# Fitting a minibinder to a NodB homology domain

A lone tyrosine is the only aromatic residue in a largely helical site otherwise rich in alanines, threonines, leucines and arginines. The site belongs to the target, a NodB homology domain-containing protein from Actinomycetes, and a 94-residue minibinder meets it with strands and loops. All structures and binding outcomes here are computed, and none comes from an experiment.

Target sequence: MTFDDGPAAPETATLLTYLAQYNARATFFTVGQNVAAHPDLVRAEARAGHEVGNHSWSHPDLTKLTSEQVAYQLNRTSAAIKAATGKVPTLFRPPYGAVNSTVRGATKLSPVLWTLDTEDWKYPDAAKVAQSVIGKVKRNDVVLMHDIHPTSVAAVPQILRTLTADGYHFVTVSHLRATM

Starting binder: MKKEAIKLLKKLLKKKPKDKKASKLLKEALELVEESDEDSIVLRKSGPYIKLPVATEDGKTYKFLFWFDDDDDDLDFISKMNEDGEVLKTVVVN

Predicted complex (target, then binder):
């Protein structure tokens, strides 16, 4: 599972509790402004064994920026993640999934999109969000969710419980890529 | 492990200027531990957090998770869970 736009208090902390309960690992694509506001939550993500990726500084459509502006958005965020966790991210997810040759050329970070979009922002209903994953997920899917929504976080226990019973394992994006 | 749990909770209550929500939750956990049998209290450290299951008088079981920034010195947040694994409350410490 992957979670965009965080960290958010208390939502991200509640999510970390659920992931720990099910011994699940995830990837968090964090917005630099939110990293700066909650460096403790980003450090908790890393200490719990999750992967922390870059989601720009202020969440702009990077394809509308110059190469220099893209580099600013990503480098500032990577610096904030390093300051919080001690590790430089290797992955980024472009806001809105918007990436082009200018964006790719402005960074050494590897872009990560998704294979299953929960649209969790559209349906503020935990059961509906959970069903959007459970009913559709396939082996090696990269699931997109957003940990800034309480209903998205509330959906996680049912997703983890049901899919663990079905033999799924929850790993970081880097781990998934290494085993594919 | 009851004595160790009481010592931990009292230390956390004394260590910082009181965040009212965090202090209230810590006092709740301390009260439950003090009322519990010595044999029923287990502290488990797992990575960045310490887990503390406690039973109430009505037979329900709660789990308190205390998440630390570094080597058990700075509390980041506290979660309270019911026996079904649902998080009832999370308090991020200021």
């Amino acid at each position: 599972m992957t979670f965009d736009d965080g960290p958010a208090a208390p939502e991200t902390a509640t999510l970390l509790t659920y992931l720990a309960q099910y011994n699940a690992r995830a990837t968090f694509f964090t917005v630099g402004q939110n990293v700066a506001a909650h460096p403790d939550l980003v450090r908790a993500e890393a200490r719990a064994g999750h992967e922390v990726g870059n989601h720009s500084w202020s969440h702009p459509d990077l394809t509308k920026l110059t190469s220099e502006q893209v580099a600013y958005q990503l480098n500032r965020t990577s610096a904030a993640i390093k300051a919080a966790t001690g590790k430089v991210p290797t992955l980024f997810r472009p806001p809105y999934g918007a990436v082009n040759s200018t964006v790719r050329g402005a960074t050494k970070l590897s872009p990560v999109l998704w294979t299953l979009d929960t649209e969790d922002w559209k349906y503020p209903d935990a059961a509906k969000v959970a069903q959007s994953v459970i009913g559709k997920v396939k082996r090696n899917d990269v699931v997109l969710m957003h940990d800034i929504h309480p209903t998205s976080v509330a959906a996680v226990p049912q997703i983890l419980r049901t899919l663990t019973a079905d033999g799924y394992h929850f790993v970081t994006v880097s781990h998934l890529r290494a085993t594919m | 492990m009851k004595k160790e749990a009481i010592k931990l909770l009292k230390k956390l209550l004394k260590k910082k200027p009181k965040d009212k929500k965090a202090s209230k939750l810590l006092k709740e956990a301390l009260e439950l531990v003090e009322e519990s049998d010595e044999d029923s209290i287990v502290l488990r450290k797992s990575g960045p957090y310490i887990k503390l299951p406690v039973a109430t008088e009505d037979g329900k079981t709660y789990k308190f998770l205390f998440w630390f920034d570094d080597d058990d010195d700075d509390l980041d947040f506290i979660s309270k869970m019911n026996e079904d694994g649902e998080v009832l409350k999370t308090v991020v410490v200021n």

Each candidate carries one or more mutations in the binder and is compared with its parent, the best design up to that point.

## Candidate 1

What happens with isoleucine in place of Leu13, glutamine in place of Gly47 and phenylalanine in place of Leu65?

Result: Predicted affinity is higher, and all three mutations carry forward. On the third strand, Phe65 rests against the target's Thr17, which leucine only grazes, and the binder's Trp67 gains a hydrogen bond to that threonine. Gln47, in a loop, brushes the target's Arg47, while helical position 13 makes no lasting contact. The broader ring at 65 may improve the fit, but its effect is not isolated.

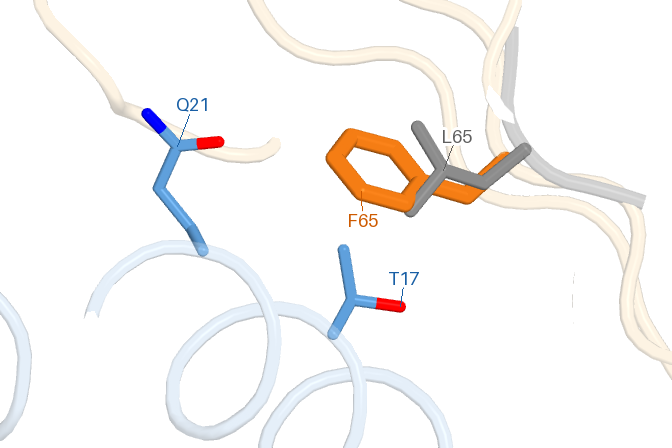
Phenylalanine in place of Leu65 near the target's Thr17 and Gln21, with the old side chain gray, the new one orange and target residues blue. Only one of the repeated predictions is pictured each time, with dashes for its possible hydrogen bonds; only those that persist from model to model count as bonds in the text.

## Candidate 2

How does the binder fare with asparagine in place of Trp67, glutamine in place of Asp70 and isoleucine in place of Phe77?

Result: It is far inferior by the score, and the parent stays. No reliable binding position emerges. In the parent, the strand residues Trp67 and Phe77 together cover the target's Ala13, Leu16, Ala20, Leu41 and Ala48, while Asp70 skims its Arg47. Removing both rings plausibly leaves this nonpolar patch poorly covered.

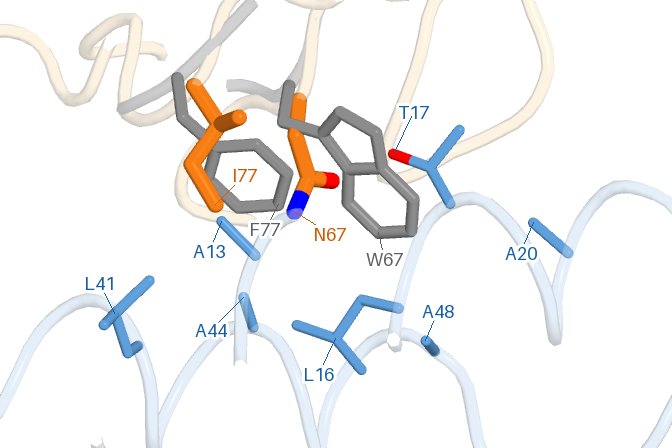
Isoleucine in place of Phe77 and asparagine in place of Trp67, overlaid on the parent's pose near the target's Leu16, Thr17 and Leu41.

## Candidate 3

What about threonine in place of Ser46, isoleucine in place of Trp67 and histidine in place of Val87?

Result: Predicted affinity is far lower, so none is kept. The binder's placement becomes uncertain. The parent's Ser46 has no lasting contact, but its loop residue Val87 nestles against the target's Thr14, Thr17 and Tyr18. Polar histidine may suit that spot poorly, though losing Trp67 could also explain the drop.

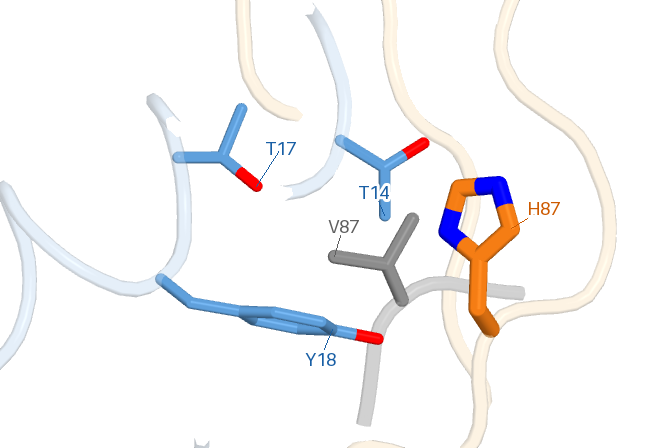
Histidine in place of Val87, beside the target's Thr14, Thr17 and Tyr18.

## Candidate 4

What does tyrosine in place of Trp67 do by itself?

Result: This candidate is inferior by the score, and tryptophan stays. Tyr67 touches the target's Ala44 and hydrogen-bonds to its backbone, but gives up Leu16, Ala20, Ala48 and the bond to Thr17. A single ring apparently cannot span the surface that tryptophan's fused rings cover.

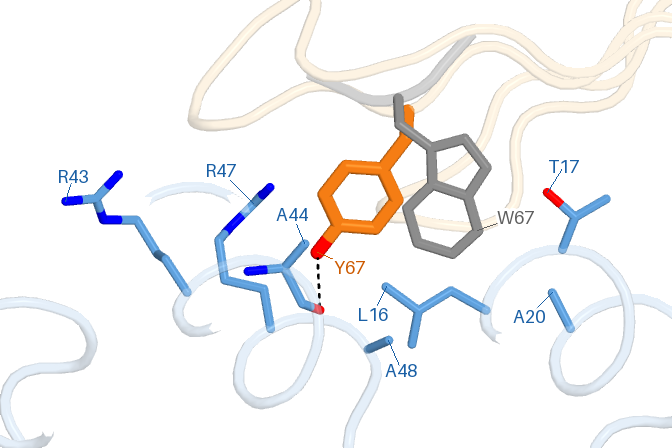
Tyrosine in place of Trp67, among target residues including Leu16, Thr17, Ala20, Ala44 and Ala48.

## Candidate 5

How does arginine in place of Lys51 compare?

Result: Predicted affinity is about the same, and lysine is retained. This second-strand position trades a hydrogen bond with the target's Gln21 for one with the backbone of its Ala20. Both side chains are long, positive hydrogen-bond donors, so the exchange may be an even one.

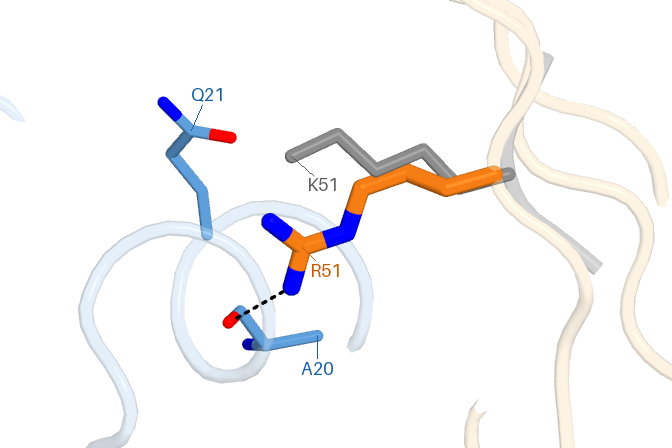
Arginine in place of Lys51, near the target's Ala20 and Gln21.

## Candidate 6

What follows from arginine in place of Glu86?

Result: The two designs are roughly level by the score, so the parent stands. Either loop side chain only brushes the target's Tyr18, which probably explains why reversing the charge matters so little.

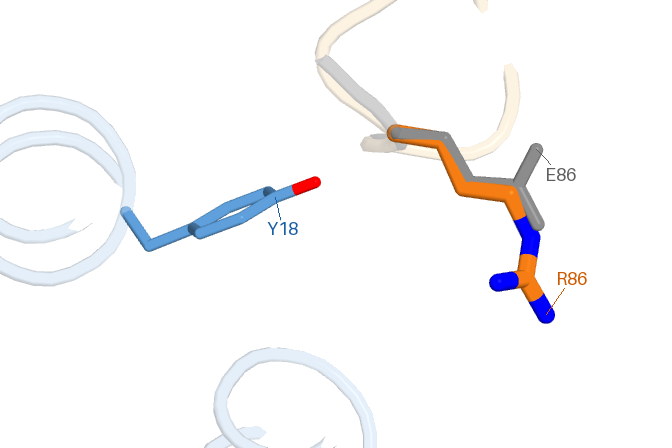
Arginine in place of Glu86, beside the target's Tyr18.

## Candidate 7

What comes of glutamine in place of Pro48, tyrosine in place of Asp76 and asparagine in place of Thr90?

Result: Predicted affinity is much lower, and the set is dropped. Gln48 keeps the loop's contacts with the target's Arg47 and Ala48, and Tyr76 adds packing against its Asp40, Arg43 and Ala44. On the fifth strand, Asn90 still hydrogen-bonds to the target's Thr14 but leaves its Pro10, while the binder's Val92 loses the target's Ala9 and Pro10. These nonpolar losses may outweigh the gains.

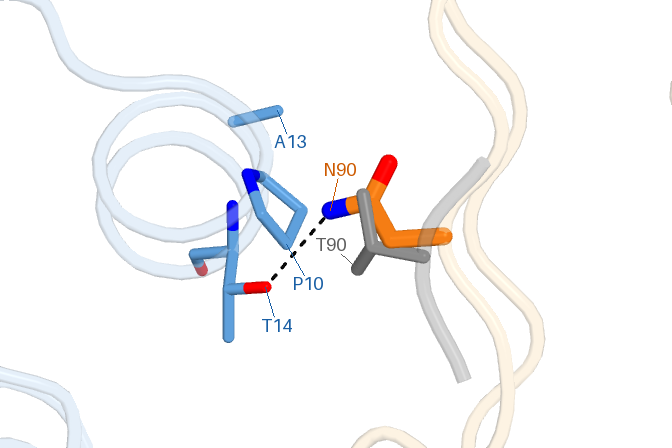
Asparagine in place of Thr90, with the target's Pro10, Ala13 and Thr14.

## Candidate 8

How do serine in place of Phe65 and tyrosines in place of Asp69 and Asp70 affect the design?

Result: By the score it is far inferior to the parent, which remains. Small Ser65 no longer reaches the target's Thr17, and the binder's Trp67 loses its hydrogen bond there. In the loop, neutral Tyr69 touches the target's Ala44 but forfeits a salt bridge to its Arg43, and Tyr70 finds no steady partner. Lost packing and lost charge pairing may both contribute.

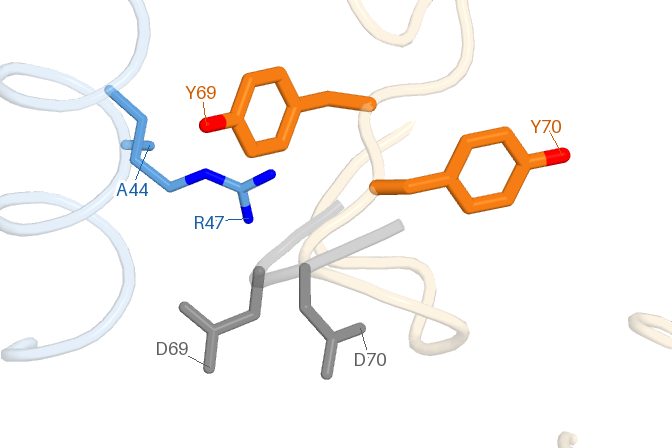
Tyrosines in place of Asp69 and Asp70 near the target's Ala44 and Arg47, with the parent overlaid on the new pose.

## Candidate 9

What does lysine in place of Glu86 do?

Result: Predicted affinity hardly changes, and glutamate stays. Like glutamate and arginine, lysine makes only glancing contact with the target's Tyr18, suggesting a tolerant position at the rim.

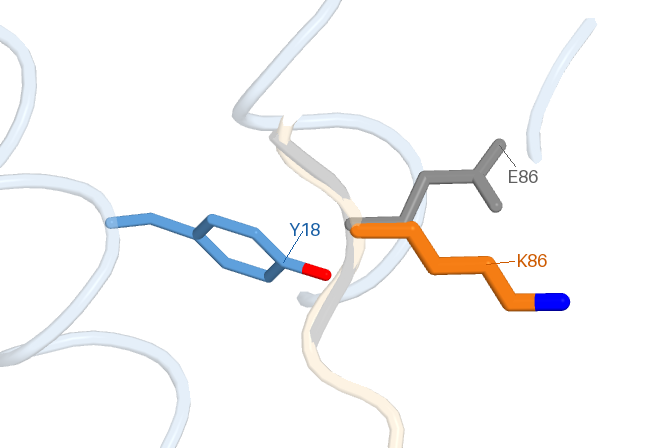
Lysine in place of Glu86, next to the target's Tyr18.

## Candidate 10

What happens with tryptophan in place of Tyr49, tyrosine in place of Trp67 and histidine in place of Ser79?

Result: The candidate is far inferior by the score and is set aside. Its position on the target is too uncertain to assign contacts. In the parent, Tyr49 lies against the target's Ala20, and Ser79, on the fourth strand, hydrogen-bonds to the target's Thr17. Larger residues there may cause crowding, compounding a mutation at 67 that is unfavorable alone.

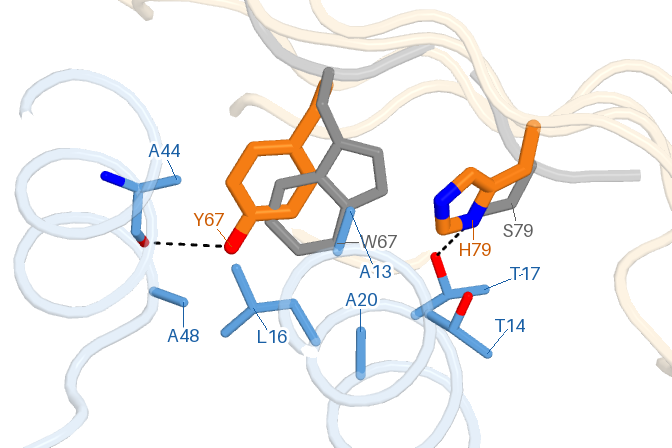
Tyrosine in place of Trp67 and histidine in place of Ser79, around target residues including Ala13, Leu16, Thr17 and Ala20.

## Candidate 11

How does phenylalanine in place of Val92 compare?

Result: It is superior by the score, and this design becomes the parent. On the fifth strand, Phe92 keeps valine's contacts with the target's Ala9 and Pro10 and extends to its Ala13 and Leu41. The larger ring seems to cover this nonpolar patch more fully, even though the binder's Phe77 loses touch with the target's Leu16.

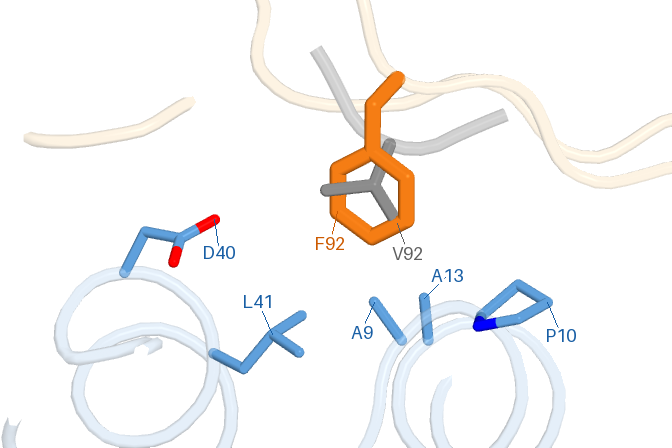
Phenylalanine in place of Val92, with the target's Ala9, Pro10, Ala13, Asp40 and Leu41.

## Candidate 12

What about tyrosine in place of Lys51, glutamate in place of Asp69 and tryptophan in place of Gly85?

Result: Predicted affinity is far lower, leaving the parent in place. In the parent, Lys51 hydrogen-bonds to the target's Gln21, Asp69 pairs with the target's Arg43, and Gly85 skims the target's Tyr18 and Pro157. Replacing a flexible loop glycine can strain a backbone, but no dependable complex is predicted, so the cause stays open.

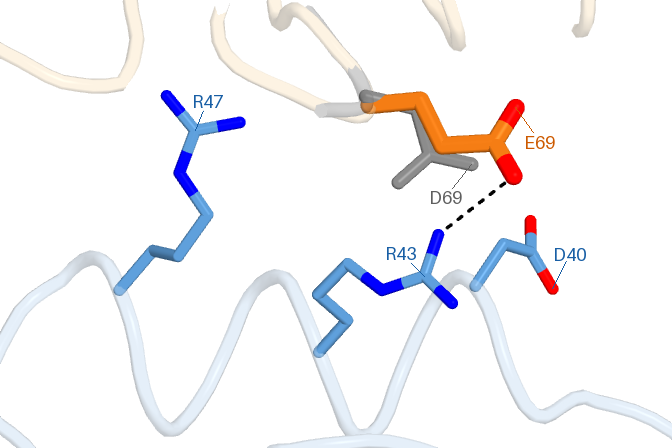
Glutamate in place of Asp69, near the target's Asp40, Arg43 and Arg47.

## Candidate 13

What is the effect of phenylalanine in place of Trp67?

Result: The design is far inferior by the score, so tryptophan remains. Phe67 still meets the target's Leu16 and Thr17 but misses its Ala20 and Ala48, and it lacks the ring NH that bonds to the threonine. As with tyrosine, aromatic character alone appears insufficient without tryptophan's reach and well-placed donor.

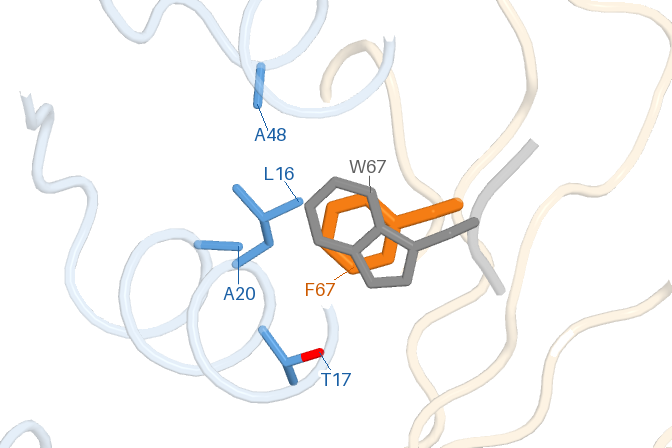
Phenylalanine in place of Trp67, with the target's Leu16, Thr17, Ala20 and Ala48.

## Candidate 14

What comes of tyrosine in place of Lys63, methionine in place of Val87 and isoleucine in place of Thr90?

Result: Predicted affinity is lower, and none carries forward. Tyr63, on the third strand, only grazes the target's Gln21, where lysine packs. Met87 keeps valine's packing but loses a backbone hydrogen bond with the target's Tyr18. Ile90 shifts its packing from the target's Pro10 to Ala13 and Thr14 and, lacking a hydroxyl, drops the bond to Thr14. The two missing hydrogen bonds may account for the decline.

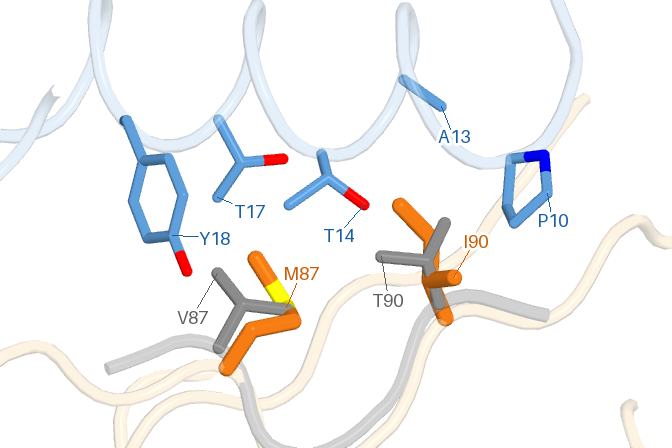
Methionine in place of Val87 and isoleucine in place of Thr90, with the target's Pro10, Ala13, Thr14, Thr17 and Tyr18.

## Candidate 15

How does the binder fare with phenylalanine in place of Asp76?

Result: It is about equal by the score, and aspartate is kept. This fourth-strand mutation removes a negative charge beside the target's Asp40 and adds contact with its Leu41. The binder's Phe77 loses that same leucine, however, so gain and loss may cancel.

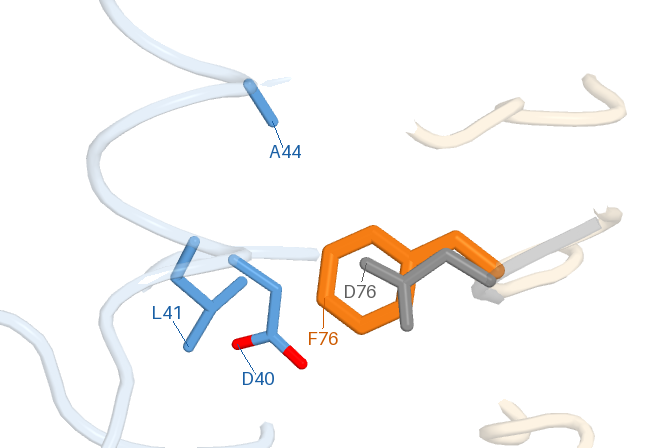
Phenylalanine in place of Asp76, near the target's Asp40, Leu41 and Ala44.

## Which design comes out best?

Candidate 11 does, with far higher predicted affinity than the starting binder and a confidently modelled interface. It carries Ile13, Gln47 and Phe65 from candidate 1, plus Phe92.

Final binder: MKKEAIKLLKKLIKKKPKDKKASKLLKEALELVEESDEDSIVLRKSQPYIKLPVATEDGKTYKFFFWFDDDDDDLDFISKMNEDGEVLKTVFVN

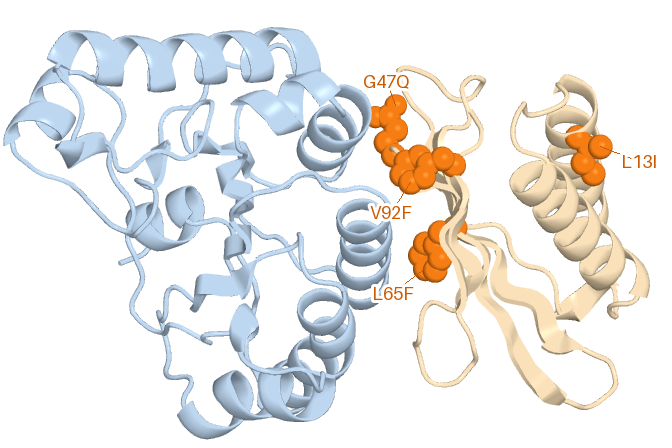
The final complex, with the target pale blue, the binder pale orange and side chains that differ from the start as orange spheres.

## What does this target want from a binder?

The predictions favor strands that lay aromatic side chains across the target's small and nonpolar residues. Single mutations give the clearest evidence: tryptophan at binder position 67, for its breadth and its bond to the target's Thr17, and phenylalanine at 92, over the target's Ala9, Pro10, Ala13 and Leu41. The binder's Phe65 and Phe77 extend this surface, though neither is tested alone.

Around the rings, the favored design keeps compact residues: Ser79 and Thr90 bond to the target's threonines, and Val87 sits against its tyrosine. The binder's Asp69 and Asp70 pair with the target's Arg43. Support for these positions comes only from combined mutations, whereas positions 51, 76 and 86 tolerate the single changes tried.

The predictions argue most clearly against shrinking Trp67, even to another aromatic residue, and more tentatively against trading hydrogen bonds or salt bridges for extra bulk.